How do you hold on to a helical surface where aromatic and aliphatic side chains, small alanines and charged groups all lie close together? A binder has to cover the nonpolar parts without stranding polar groups away from water. The target here is a DUF3106 domain-containing protein from an unclassified Lysobacter, possibly just one domain of it. All structures and binding outcomes below are computational predictions, with no experiment behind them.

Target sequence: MRLDRRLWGVACAVIVLSACTKNAGTRVDNVGEADPNYVQAVAATVQQRQANTLQMQFSALPAAEQNAVRAAAQSFATLSTDKQQVMRAEFEALDDVTRRGYLLGPTLGRAWPHLQPAFGYVPESERAAVLAMLRGLDREHLSSLERVAWRTPVDQREALRAKLLSMSATERNTWLFEQSF

The starting binder, a 66-residue miniprotein: MSFFDSLSEEELWEIFDEILETSSDEEREEFFEEFSKSKKGSKVMRFFQFQFFAWADDPNLSSLLQ

Folding the sequences together gives this model.
Amino acid sequence: MRLDRRLWGVACAVIVLSACTKNAGTRVDNVGEADPNYVQAVAATVQQRQANTLQMQFSALPAAEQNAVRAAAQSFATLSTDKQQVMRAEFEALDDVTRRGYLLGPTLGRAWPHLQPAFGYVPESERAAVLAMLRGLDREHLSSLERVAWRTPVDQREALRAKLLSMSATERNTWLFEQSF
Amino acid sequence: MSFFDSLSEEELWEIFDEILETSSDEEREEFFEEFSKSKKGSKVMRFFQFQFFAWADDPNLSSLLQ
């Protein structure tokens, strides 16, 4: 099977010239503690709440992001069993903050390595507001934020977060544009 | 060694997203095979496939992705 470099070069040039492809902007107890059935019922309830939470998060992704995750599942399924096992082991070896970045969807997840130092260690009570802010950015402004976050010293990261969260979406976009190189 | 290794990471993701959006499953698979042979393309493919693991950790959600 042969993919001509000239064919891909032409395709890449067309994609670059078409510009501005933006991501969609552009998530109870009735029984005693000693009863084995009660313990199982509690475990099932906890499991169901966790499943509902992940399902709600997936449903909050834009449709294009959901389709990309489905395509990733299809792509993974074509790998040999040995490759699948290697990849699972590598994913499980990632630290918790890095793994959580993949729940942001393919667009934010790509940015996460640069965003993680500034946005990965916020208190739980602030995470929803941070996520909503990040998801409100189109690709251009997200790229600006990656650069700003990456270059922001440790002792200025909390101030950066507080500043961005206090802004409206329009103010935030204007400020990020002014930070662009 | 490949055309893909001469591109920036942003350019690679733009091509990858175009393939995801416009290609049939068979065209996409052919692209992924070639893309995975390059150094930069394999990094993109690894990240892309890891997206699945983050969501498939829940068995109920894993079945919904099918």

The binder meets the target mostly through helix 3, with further contacts from its other helices. Each mutant carries one substitution in the binder and is compared with the running best, which is initially the starting design.

L61V shortens a leucine in helix 4 that rests against the target's L54 and Q55. Computed binding goes up. The valine keeps both neighbors and also meets target F58, so the more compact side chain may let this helix settle better against the surface. This mutant becomes the running best.

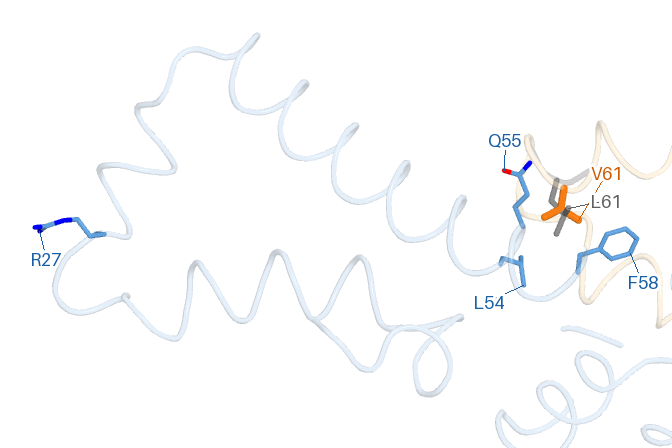
L61V beside target L54, Q55 and F58, with the old side chain in gray, the new one in orange and target residues in blue. Here and below, any dashes link polar atoms that lie close in one sampled model; the text follows the consensus of the predictions, so the two can differ.

W55F replaces a helix 3 tryptophan that sits among target L54, Q57, F58, L61, V69 and L103. The result is a predicted loss. Phenylalanine retains most of these contacts but no longer reaches target L54, and binder Q51 leaves target P106, although binder A54 gains target F91 and L103. The smaller ring probably fills this largely hydrophobic pocket less completely. The tryptophan stays.

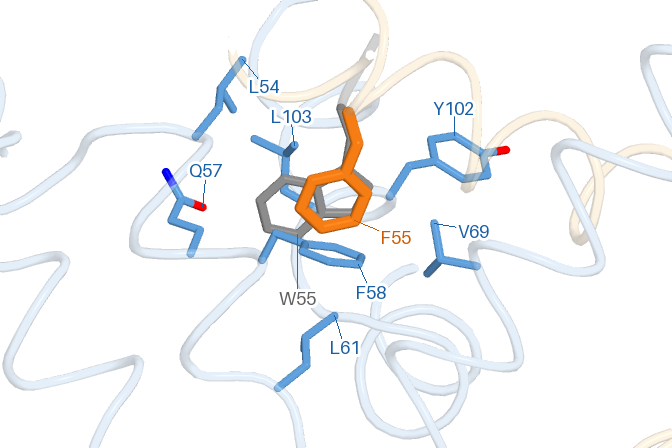
W55F with target L54, Q57, F58, L61, V69 and L103, the old binder laid onto the new pose.

Q49I, also in helix 3, changes a glutamine that hydrogen-bonds to target S75 and lies against target M87. The predicted effect is negative. Isoleucine touches target F76 and M87 but cannot make the hydrogen bond, and binder F48 comes away from target A71 and A72. Packing gained elsewhere apparently does not compensate for a poorer local fit, and the substitution is dropped.

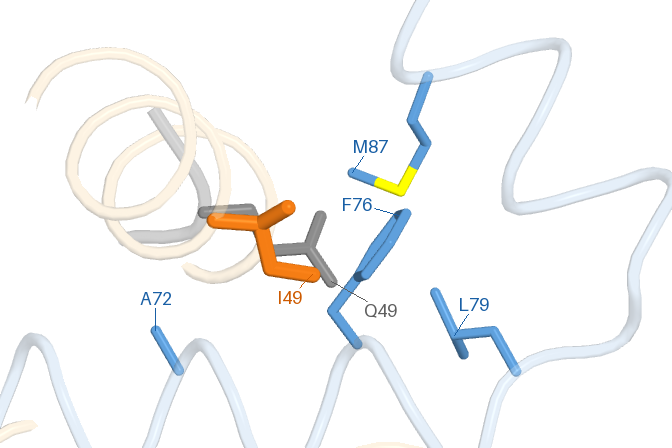
Q49I near target A72, F76, L79 and M87, the old binder laid onto the new pose.

F16H alters a helix 1 phenylalanine that only grazes target R110. It is predicted to be deleterious. Histidine finds no lasting partner on the target, and binder F32 loses target S75 while binder L20 picks up target A71. With so little direct contact at stake, the phenylalanine may matter for the packing of the binder's own helices. It is retained.

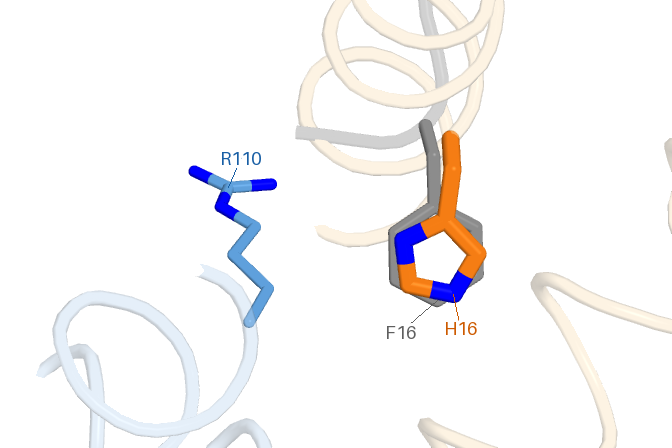
F16H and target R110.

F48W enlarges a helix 3 ring that lies over target A71 and A72. Computed binding is essentially unchanged. Tryptophan covers the same alanines, reaches target S75 and hydrogen-bonds to the backbone of target A68, while binder F32 gives up its own contact with that serine. The small alanines seem to leave room for a bigger ring, but with no net advantage the running best keeps phenylalanine.

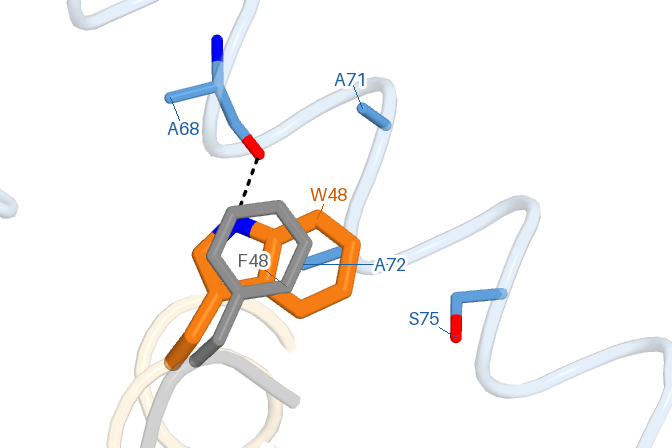
F48W with target A68, A71, A72 and S75.

W55Q puts a flexible amide in place of the tryptophan nestled among target L54, Q57, F58, L61, V69 and L103. Computed binding goes down sharply. The complex can no longer be modelled with confidence, so there are no new contacts to interpret. Taken with the milder loss for phenylalanine, this suggests that the pocket depends on a large aromatic surface. Tryptophan remains in place.

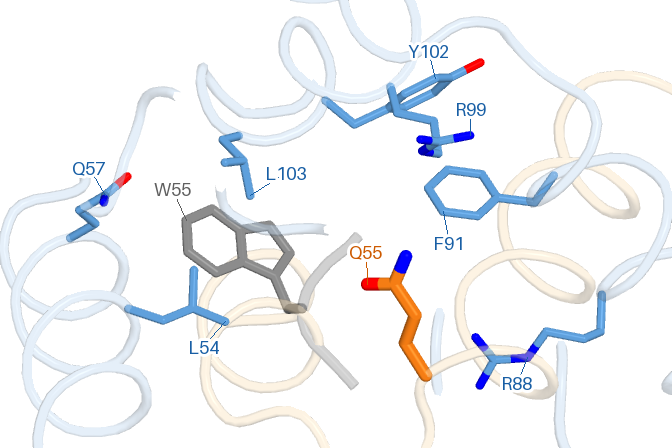
W55Q laid onto the earlier design's pose, with target L54, Q57, Y102 and L103 among the residues drawn.

Q49K lengthens and charges the side chain that hydrogen-bonds to target S75 and touches target M87. This gives a predicted loss. Lysine preserves both interactions and adds packing against target S75, F76 and L79, so the contacts alone do not explain the result. A charge among nonpolar neighbors may be costly to pull out of water. Glutamine, polar but neutral, seems to suit the spot better than either lysine or isoleucine, and it stays.

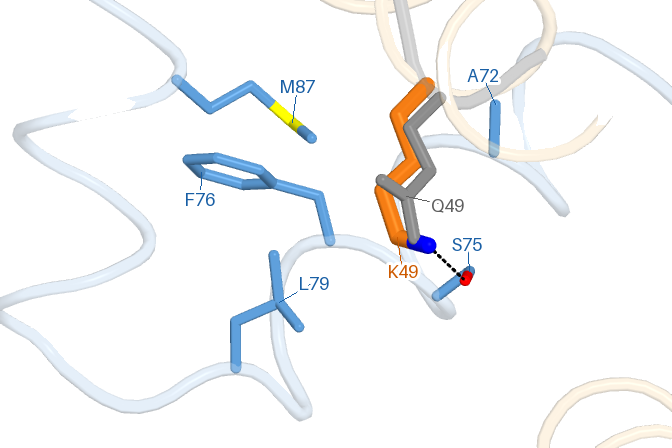
Q49K among target A72, S75, F76, L79 and M87.

F50V trims a helix 3 phenylalanine in contact with target M87, E90, F91, L94 and Y102. The substitution is predicted to be deleterious. Valine still touches target M87, F91 and Y102 but falls short of E90 and L94. Hydrophobicity without the ring's reach probably leaves part of this patch uncovered, and the running best is unchanged.

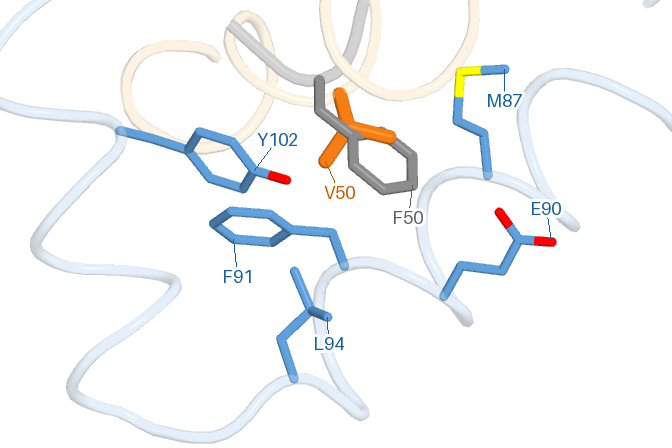
F50V with target M87, E90, F91, L94 and Y102.

M45Q swaps a helix 3 methionine that just brushes target S75 for a polar residue of similar length. Computed binding goes down. Glutamine makes only glancing contact with target L79 and M87, and binder F50 loses target M87, though other helix 3 residues gain contacts. The cause is unclear, but methionine may help support the surrounding hydrophobic side chains. It is kept.

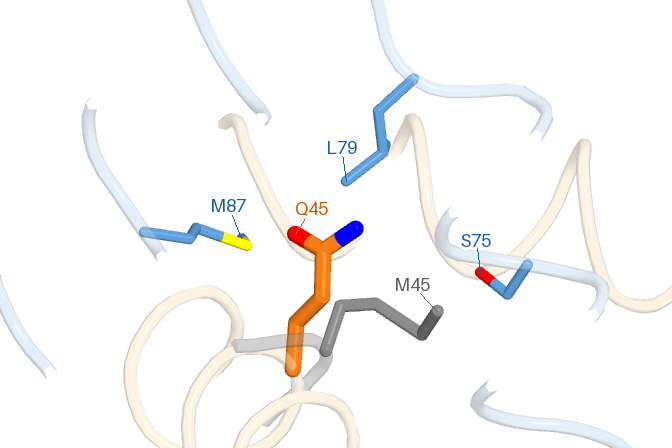
M45Q near target S75, L79 and M87.

E14D shortens a helix 1 glutamate that has no persistent contact with the target. Here there is a predicted gain. Aspartate forms a salt bridge with target R139, and binder W55 acquires a hydrogen bond to the backbone of target Y102. The charge is the same, so the benefit may come from where the shorter side chain holds its carboxylate. D14 joins V61 in the running best.

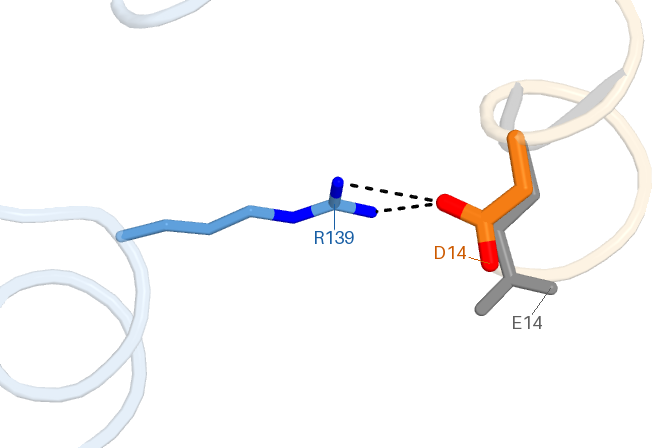
E14D and target R139.

F47H exchanges the helix 3 ring that lies against target Y102, G109 and R110 for a smaller, more polar one. The predicted effect is strongly negative. Histidine hydrogen-bonds to target Y102 but loses the phenylalanine's packing. Binder W55 also loses its bond to the target backbone and binder V61 leaves target F58, despite a new salt bridge from binder E10 to target R147. Glycine offers an open surface for a flat nonpolar ring, and polar contacts appear to be a poor replacement. The mutant is set aside.

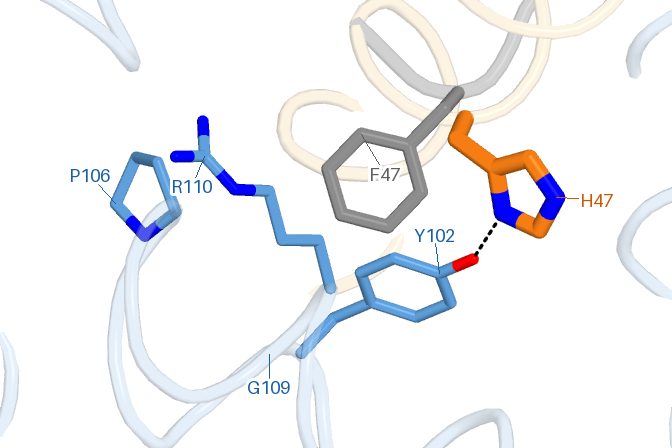
F47H with target Y102, P106, G109 and R110.

F48Y adds a hydroxyl to the ring covering target A71 and A72. A large predicted loss follows. Tyrosine still covers both alanines and hydrogen-bonds to the backbone of target A72, while binder L64 parts from target Q55. These contacts hardly account for such a drop. Since tryptophan is tolerated, bulk alone is an unlikely cause, and the hydroxyl's particular position may be awkward. Phenylalanine stays.

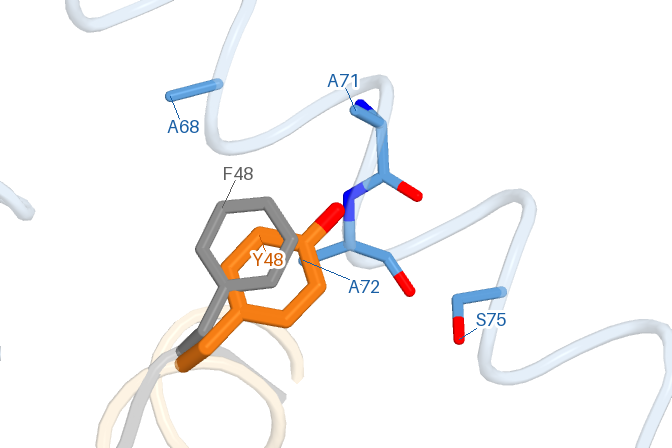
F48Y beside target A68, A71, A72 and S75.

F32K introduces a charge in helix 2, where the phenylalanine leans on target S75. It is predicted to be highly deleterious. Lysine scarcely reaches the serine. That seems too small a change to explain the loss, so the ring may also brace helix 2 against the rest of the binder. The substitution is not carried forward.

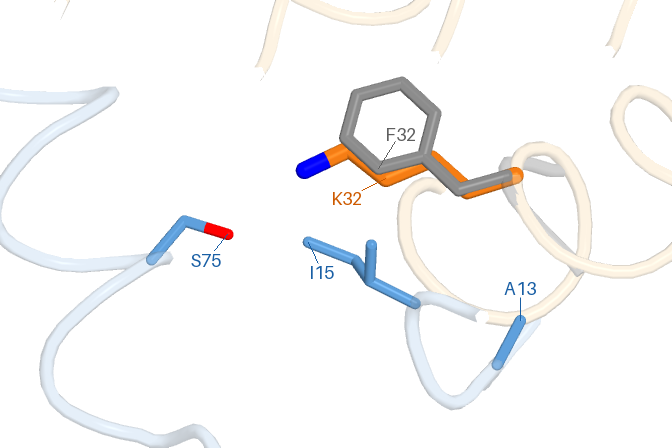
F32K with target A13, I15 and S75, the old binder laid onto the new pose.

F32Y adds a hydroxyl to the same ring next to target S75. Computed binding goes down, though less than with lysine. Tyrosine maintains the serine contact, so no missing interaction explains the result. Both mutants fit the idea that this position prefers a wholly nonpolar ring, and the running best holds on to F32.

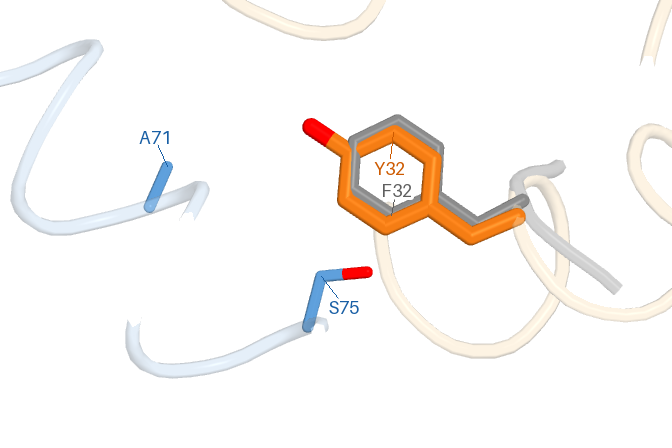
F32Y near target A71 and S75.

F53L replaces a helix 3 ring surrounded by target F76, M87, R88 and F91 with a branched aliphatic side chain. The predicted effect is positive. Leucine keeps all these neighbors, and binder F52 gains contact with target A72. The gain comes even though binder W55 loses target L61 and its hydrogen bond to target Y102, and binder D57 loses a salt bridge to target R88. Leucine may simply fit the space more comfortably, and it enters the running best.

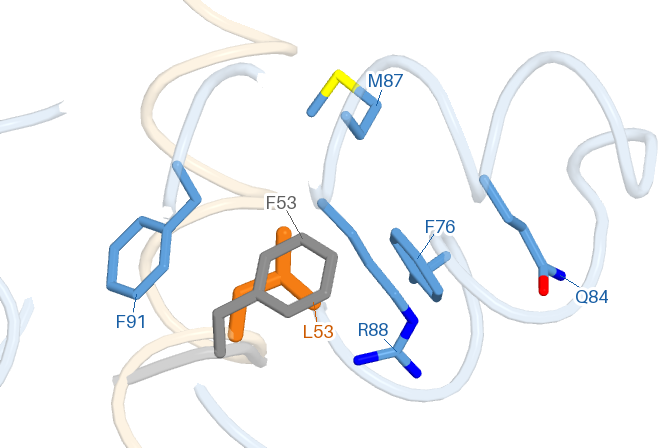
F53L among target F76, M87, R88 and F91.

E21M removes a negative charge from helix 1, where glutamate makes only marginal contact with target R2. The substitution is predicted to be neutral. Methionine forms no stable contact with the target, which suggests that this peripheral position contributes little with either residue. The running best keeps E21.

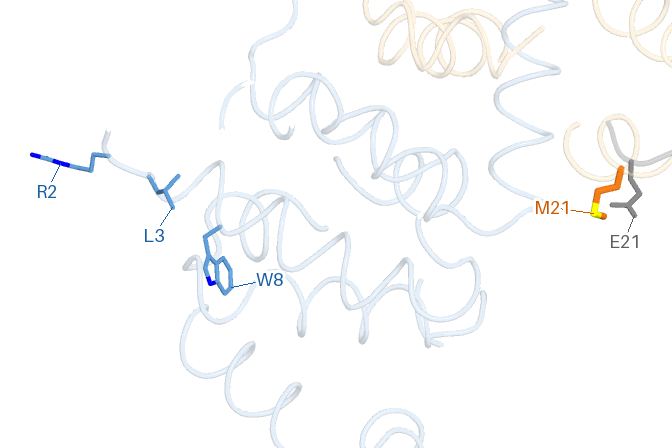
E21M near target R2, L3 and W8.

The best design overall combines L61V, E14D and F53L. Its predicted binding is far better than that of the start, and its interface is modelled with confidence.

Final sequence: MSFFDSLSEEELWDIFDEILETSSDEEREEFFEEFSKSKKGSKVMRFFQFQFLAWADDPNVSSLLQ

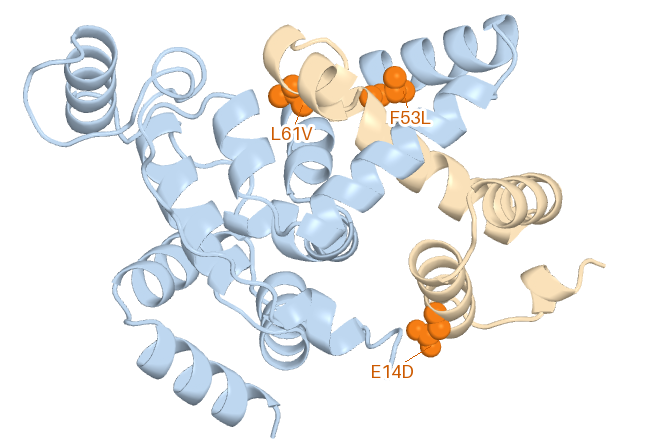
The whole final complex, with the target in pale blue, the binder in pale orange and the side chains that differ from the start as orange spheres.

The predictions favor a binder whose helix 3 presents well-fitted hydrophobic side chains. They want tryptophan at binder position 55 for the pocket around target F58, V69 and L103, phenylalanine at 47 over target Y102, G109 and R110, and phenylalanine at 50 across target M87, F91 and L94. Position 48 takes phenylalanine or tryptophan over the target's alanines, and binder F52 packs beside it, although that residue is untested. Bigger is not always better: leucine is preferred to phenylalanine at binder position 53, and valine to leucine at 61.

Among polar residues, the predictions favor neutral glutamine at binder position 49, next to target S75. The final model also pairs binder D17 with target R110 and binder R46 with target E90. Aspartate is preferred at binder position 14, but its salt bridge is not among the final model's contacts, so that explanation is tentative.

The changes to avoid, by these predictions, are shrinking binder W55 or F50 and adding polarity at F32 or F47, along with tyrosine at 48 and lysine or isoleucine at 49. Binder F16 and M45 are also worth preserving despite their slight contact with the target. A new hydrogen bond is no guarantee of a predicted gain on this surface, where the fit of nonpolar side chains appears to matter most.